Point mutations in a minibinder against a Sel1 repeat protein

The target, a Sel1 repeat family protein from Opitutae: MKCLIPIIIIVVASLGPSHRLGATEDANDFIGPVLAAADSGNATAQALVGTMYYYGYGLNQDYKKAFFWYKLAAEFGEVSAQATLGRMYYLGHAVRQDLVQAHKWYDIASINGHEDAGSYRHRVSEKMSHDQIIEAQELAASWIYKFKN

The starting binder, 71 residues long: QKKKDDDDDEDDEMVAENFKFAVKKLDLKDLEKFLELLKRIQKNSSNGPNSRILESFIRIVERVRDRKKKQ

This is the structural model for those sequences.
């Protein structure tokens, strides 16, 4: 069974961002272009849009939309989004707190070169059982294998 | 020992470092536009609960912009 390679390029153009831009009174020269880049698959732009939703910078604060964009960026290998996704699982923002998923994504980010994710992973592991740590490590290895293939 | 429970301070540092990584990929024109956006938000949010984090983000964008100007 081939894994579906999800290139979700299109559907966002139907109603979402352009409708929301029409609703904002004071569209900035940054917001429109970064949303368009995120819609077209730019993982750096996706991570930035995730941050803008997370804190309400130029967009109405919305943890669920932040999670959507961070997860998309993380799945495409954006390293800062991988660490941030781990943080969202650790804090329970937009998703129920899940230490196994937090450890998994910090582990992935660390392997992909995030300088601080190993330290974050360690702090999560202090709250986990040995079996939970093994599960998280197996999930991270599985993700990395799938990402490479 | 309370070192284990300073998650909030660690969160601020982690969020700032993750933000810096993404911001470094912006060109100078986009950095100036983003900085203008953040400063406008800061001015309009005189008592915002996240004013410390926003101030940190502004500093990060300013620092990245200034480094690109030196190149």
């Amino acid at each position: 069974m081939k894994c579906l390679i999800p290139i979700i390029i299109i559907v966002v153009a139907s109603l979402g961002p352009s409708h929301r831009l029409g609703a904002t009174e004071d569209a900035n020269d940054f917001i429109g272009p970064v949303l368009a880049a995120a819609d077209s698959g730019n993982a750096t732009a996706q991570a930035l849009v995730g941050t803008m939703y997370y804190y309400g910078y130029g967009l109405n604060q919305d943890y669920k939309k932040a999670f959507f964009w961070y997860k998309l960026a993380a799945e495409f290998g954006e390293v800062s989004a991988q660490a941030t996704l781990g943080r969202m699982y650790y804090l329970g923002h937009a998703v129920r707190q899940d230490l196994v998923q937090a450890h998994k994504w910090y582990d992935i980010a660390s392997i992909n070169g995030h300088e601080d994710a190993g330290s974050y992973r360690h702090r999560v592991s202090e709250k986990m059982s040995h079996d939970q740590i093994i599960e998280a490590q197996e999930l991270a290895a599985s993700w990395i294998y799938k990402f490479k293939n | 020992q309370k070192k284990k429970d300073d998650d909030d301070d660690e969160d601020d540092e982690m969020v700032a470092e993750n933000f810096k990584f993404a911001v470094k990929k912006l060109d100078l024109k986009d950095l100036e536009k983003f900085l203008e956006l953040l400063k406008r938000i800061q001015k309009n949010s005189s008592n915002g609960p996240n004013s410390r984090i926003l101030e940190s983000f502004i500093r990060i964008v300013e620092r990245v912009r200034d480094r690109k100007k030196k190149q």

The site is largely helical. The binder's first helix runs past target R123, Y120, R87, T84 and L48, while its second and third helices meet a patch that includes target F30, Y55 and Y57. All structures and binding effects described here are computed, and none has been measured. Each step mutates the reference, meaning the best design so far.

The first step is V15S, in the first helix, where the valine rests against target Y55 and R87. With this mutation, predicted binding drops sharply. The variant has no reliable pose, so its contacts are unknown, but the starting interface may depend on this nonpolar packing.

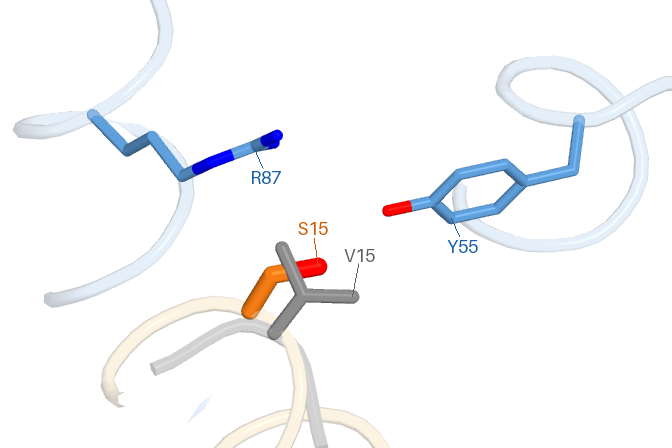
V15S overlaid on the reference pose near target Y55 and R87, with the old side chain gray, the new one orange and target residues blue. In every panel, a dashed line is a polar contact in that particular model; the discussion ignores those that don't recur across predictions.

N18V replaces a first-helix asparagine that hydrogen bonds to target T84 and H114. Computed binding comes out far weaker than for the reference, and no dependable pose emerges. Valine cannot form side-chain hydrogen bonds, which probably leaves these polar partners unsatisfied.

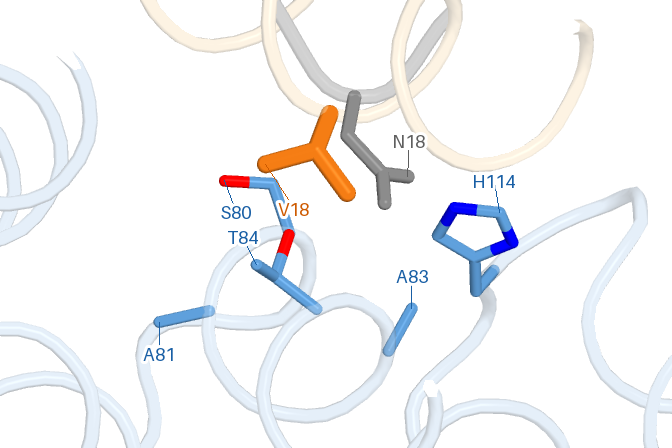
N18V overlaid on the reference pose near target S80, T84 and H114.

I41R changes a second-helix isoleucine that lies against target Y57. If it is applied, binding is expected to go down. The placement of the variant is uncertain, though a flexible, charged arginine is plausibly a poor substitute for compact hydrocarbon against the ring.

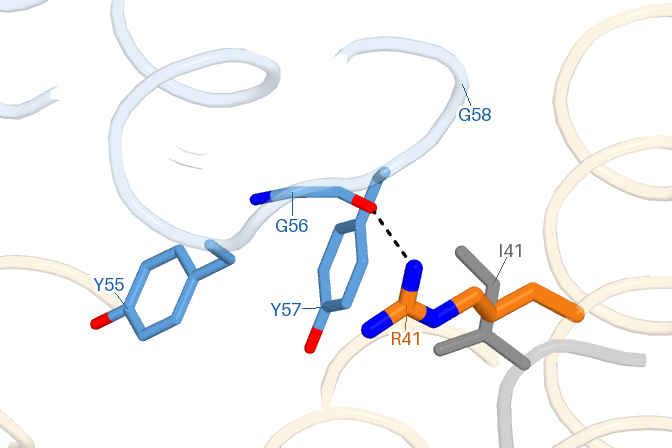
I41R beside target Y55, G56, Y57 and G58.

L26G alters the loop after the first helix, where the leucine contacts target F30 and L48. With it in place, the modelled binder badly underperforms the reference and finds no convincing pose. Glycine removes the hydrophobic side chain and may also loosen the loop.

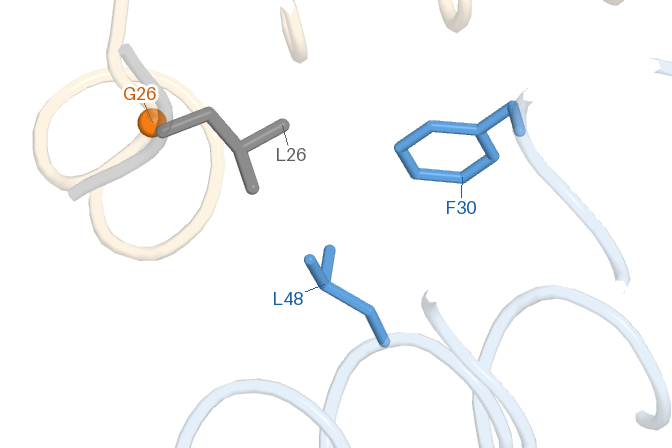
L26G overlaid on the reference pose near target F30 and L48.

F57A falls in the third helix, where the phenylalanine sits against target T51, Y55 and Y57. Predicted binding goes down with this mutation. The pose is unresolved, but a methyl group is probably too small to fill the space beside the tyrosines.

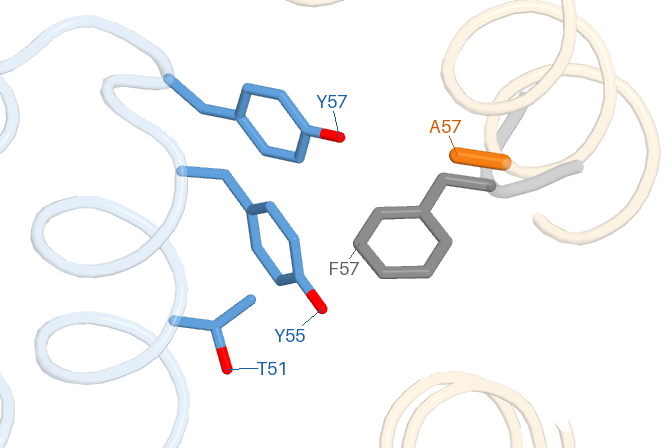
F57A overlaid on the reference pose near target T51, Y55 and Y57.

E10K reverses the charge of a first-helix glutamate that leans on target R123 and forms a salt bridge with it. Computed binding comes out about equal to the reference. The lysine only grazes R123, and binder N18 takes over from F21 in packing against target S80. The salt bridge appears dispensable.

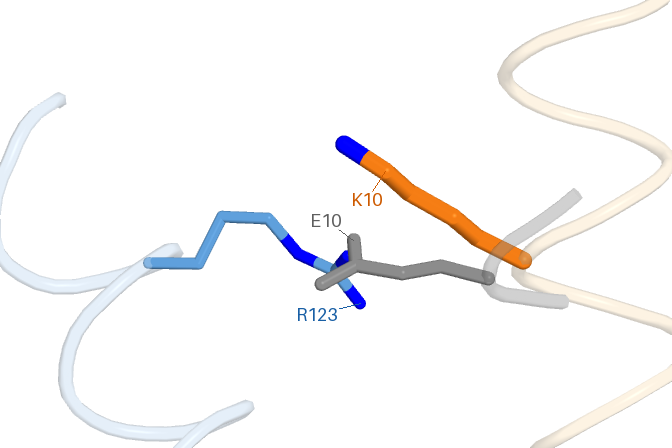
E10K beside target R123.

D7N neutralizes a first-helix aspartate that just brushes target Y90. If it is applied, binding is expected to stay flat. The asparagine makes no lasting contact, consistent with a position outside the working interface.

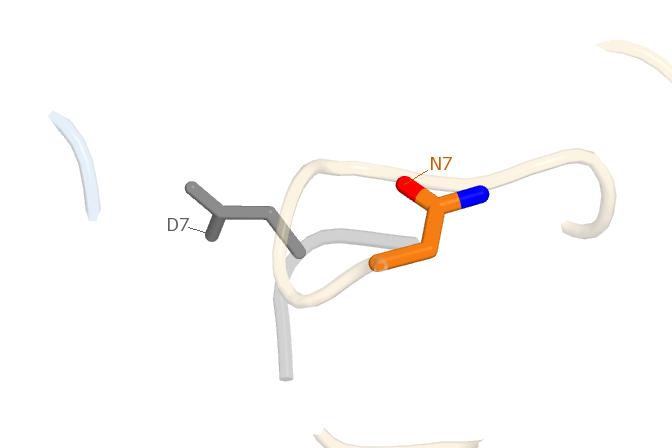
D7N with the earlier binder overlaid on the new pose and no target residue near enough to show.

E10R returns to the glutamate paired with target R123. With it in place, the modelled binder roughly matches the reference. The arginine has no persistent target contact, again suggesting that this ion pair contributes little. The starting design remains the reference.

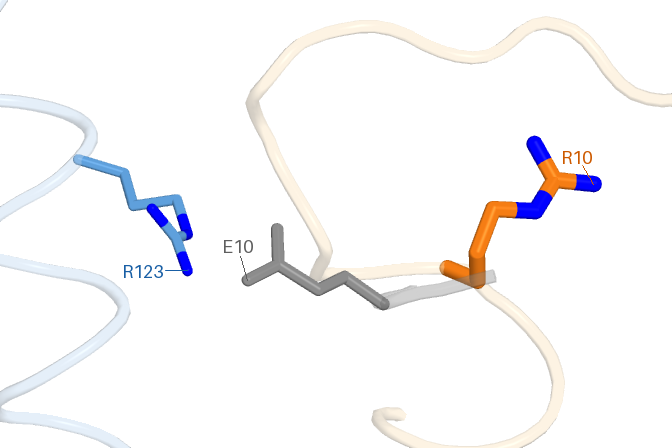
E10R beside target R123.

F57H revisits the binder phenylalanine lying against target T51, Y55 and Y57. Predicted binding rises sharply, and the variant becomes the reference. The histidine gives up T51 but stays against both tyrosines and hydrogen bonds to target Y57. Taken with the alanine result, this suggests that the position suits a ring, especially one with a polar group.

The first helix also adjusts. Binder D11 gains a salt bridge to target R123, the M14 backbone hydrogen bonds to target Y120, and N18 bonds to the backbone of target S80, while A22 loses its packing on target L48. These shifts may contribute to the gain.

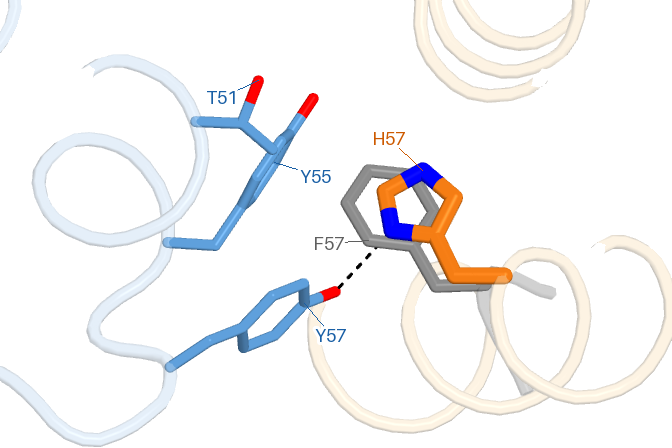
F57H beside target T51, Y55 and Y57.

M14Q changes a first-helix methionine that now contacts target A83, R87 and Y120, with its backbone bonded to Y120. Computed binding comes out stronger than for the reference, and the mutation is carried forward. The glutamine lies against target R87, Y106 and Y120 and hydrogen bonds to Y106. Its neutral amide probably suits these polar neighbors while preserving reach. Binder F21 gains contact with target H114, although D11 loses its bridge to R123 and N18 lets go of S80.

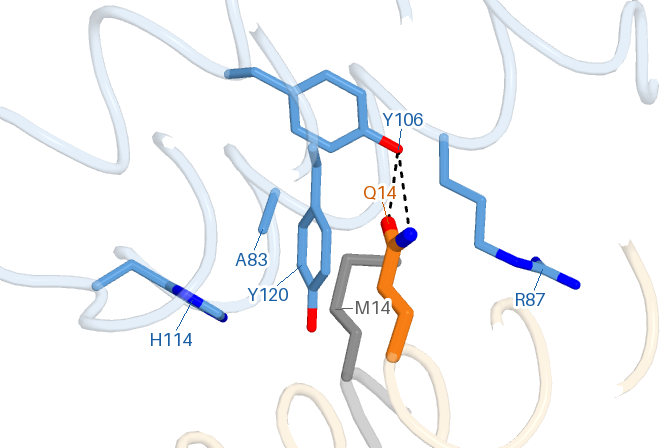
M14Q among target A83, R87, Y106, H114 and Y120.

V15S is next applied to the reference carrying M14Q+F57H, in which the valine packs only against target R87. Binding is expected to stay flat, and the valine is retained. The serine hydrogen bonds to target Y55, which may offset the lost packing. The same mutation was very costly in the starting design, so the improved interface seems to rely less on this position.

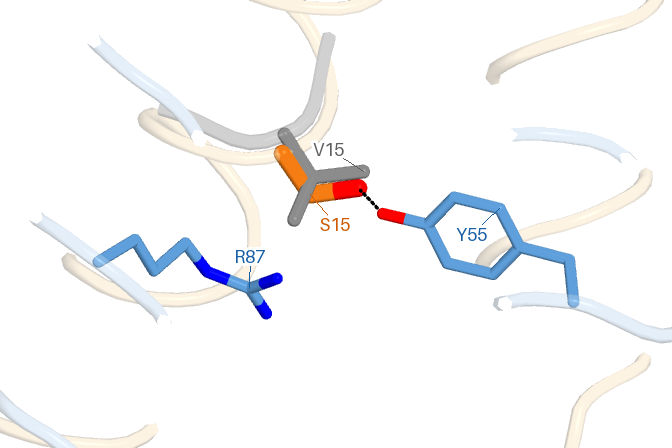
V15S in the M14Q+F57H binder, beside target Y55 and R87.

D30N neutralizes a second-helix aspartate that makes only glancing contact with target F30. With it in place, the modelled binder is about level with the reference. The asparagine is just as marginal, so the charge here seems to matter little.

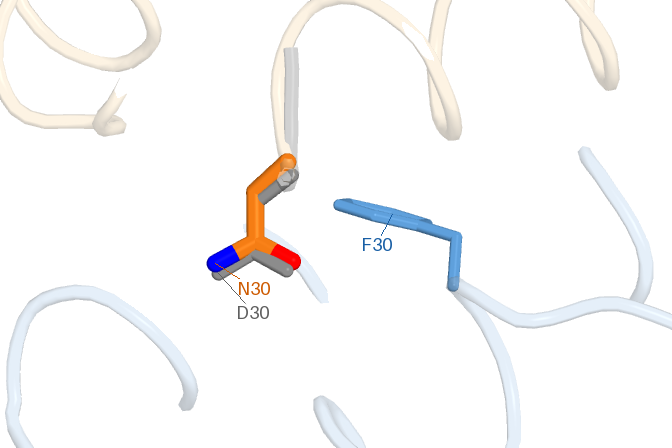
Binder D30N beside target F30.

E13W puts a bulky ring in place of a first-helix glutamate that scarcely reaches target Y120. Predicted binding goes down. The tryptophan settles against target D116, and covering a carboxylate with a largely nonpolar group may cost more than the added contact returns.

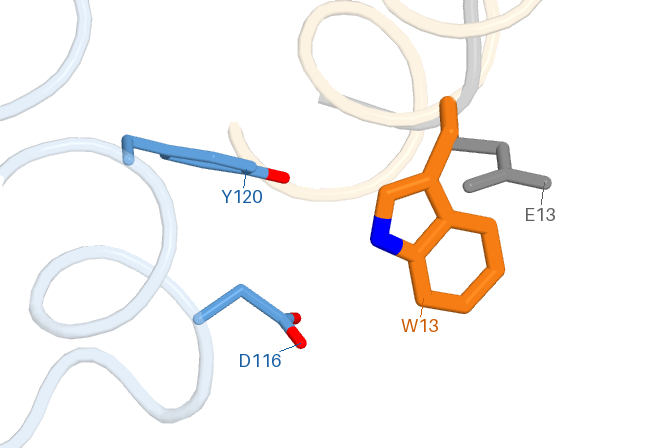
E13W beside target D116 and Y120.

Q14R replaces the glutamine that contacts target R87, Y106 and Y120 and hydrogen bonds to Y106. Computed binding comes out weaker than for the reference. The arginine keeps a bond to Y106 and contact with Y120, but leaves R87 and presses against target R123, where like charges probably repel. Binder E10 loses its packing on R123, while V15 regains target Y55.

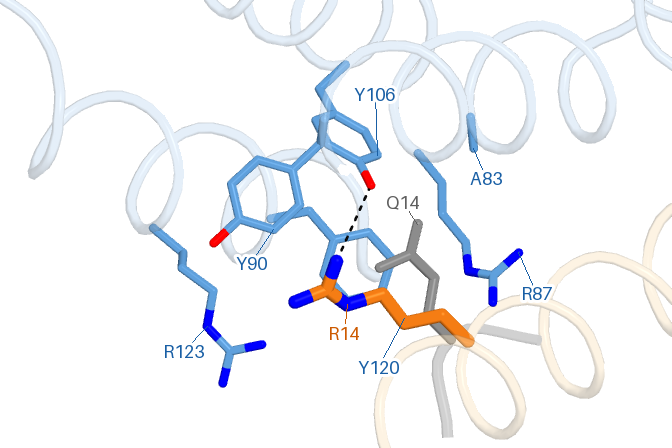
Q14R among target R87, Y106, Y120 and R123.

A22L enlarges a first-helix alanine that only skims target T44, E78 and S80. If it is applied, binding is expected to go up, and the variant becomes the reference. The leucine reaches target A47 and L48, likely filling hydrophobic space that alanine leaves open.

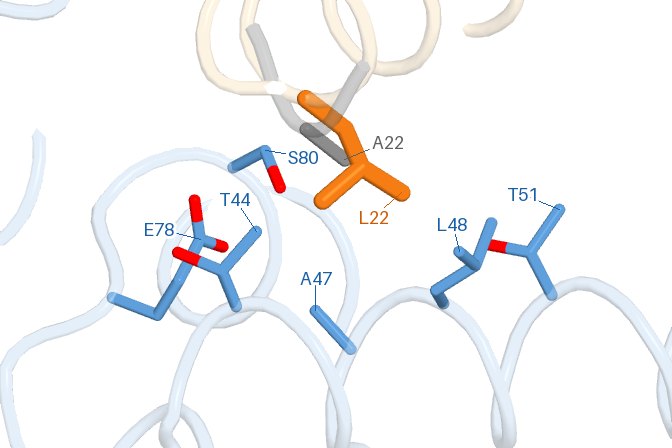
A22L near target T44, A47, L48, E78 and S80.

K33R changes a second-helix lysine that rests on target D29 and F30. With it in place, the modelled binder performs about as well as the reference, and the lysine is kept. The arginine makes the same contacts, suggesting that either long, basic side chain serves.

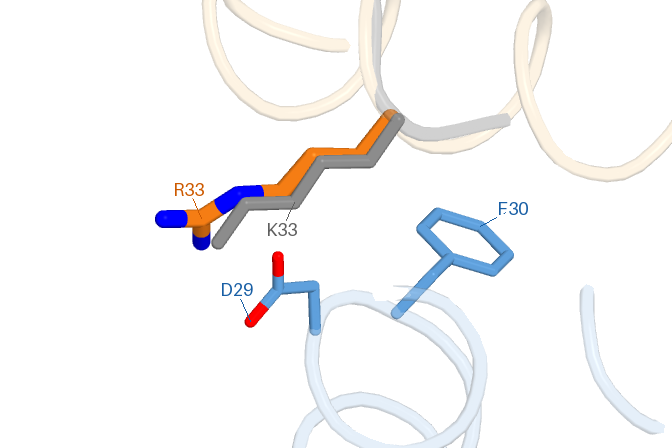
K33R beside target D29 and F30.

The best design overall is M14Q+A22L+F57H. It has a confidently modelled interface and is predicted to bind far better than the starting binder.

Its sequence: QKKKDDDDDEDDEQVAENFKFLVKKLDLKDLEKFLELLKRIQKNSSNGPNSRILESHIRIVERVRDRKKKQ

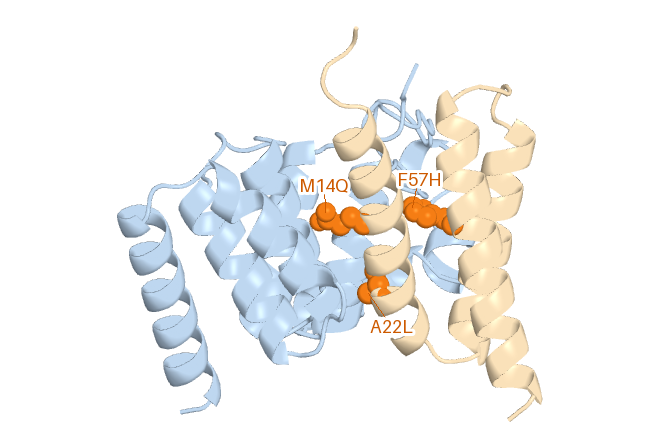
The whole final complex, with the target pale blue, the binder pale orange and the side chains of Q14, L22 and H57 as orange spheres.

The predictions favor a binder that combines hydrophobic packing with neutral hydrogen-bonding groups. Around target Y55 and Y57, they favor histidine at binder position 57, which gives the largest gain, and a nonpolar residue such as isoleucine at 41. Around target L48, they favor leucine at both 22 and 26. The polar part of the site suits amides, with glutamine at 14 bonding to target Y106 and asparagine at 18 bonding to target T84 and H114. Valine is the safer choice at 15, since serine is tolerated only in the improved background.

The substitutions tried at binder positions 7, 10, 30 and 33 leave predicted binding about the same, even when they break the salt bridge to target R123. The predictions argue against stripping the side chains at 26 or 57, removing the amide at 18, placing arginine at 14 or 41, and setting tryptophan at 13 against target D116.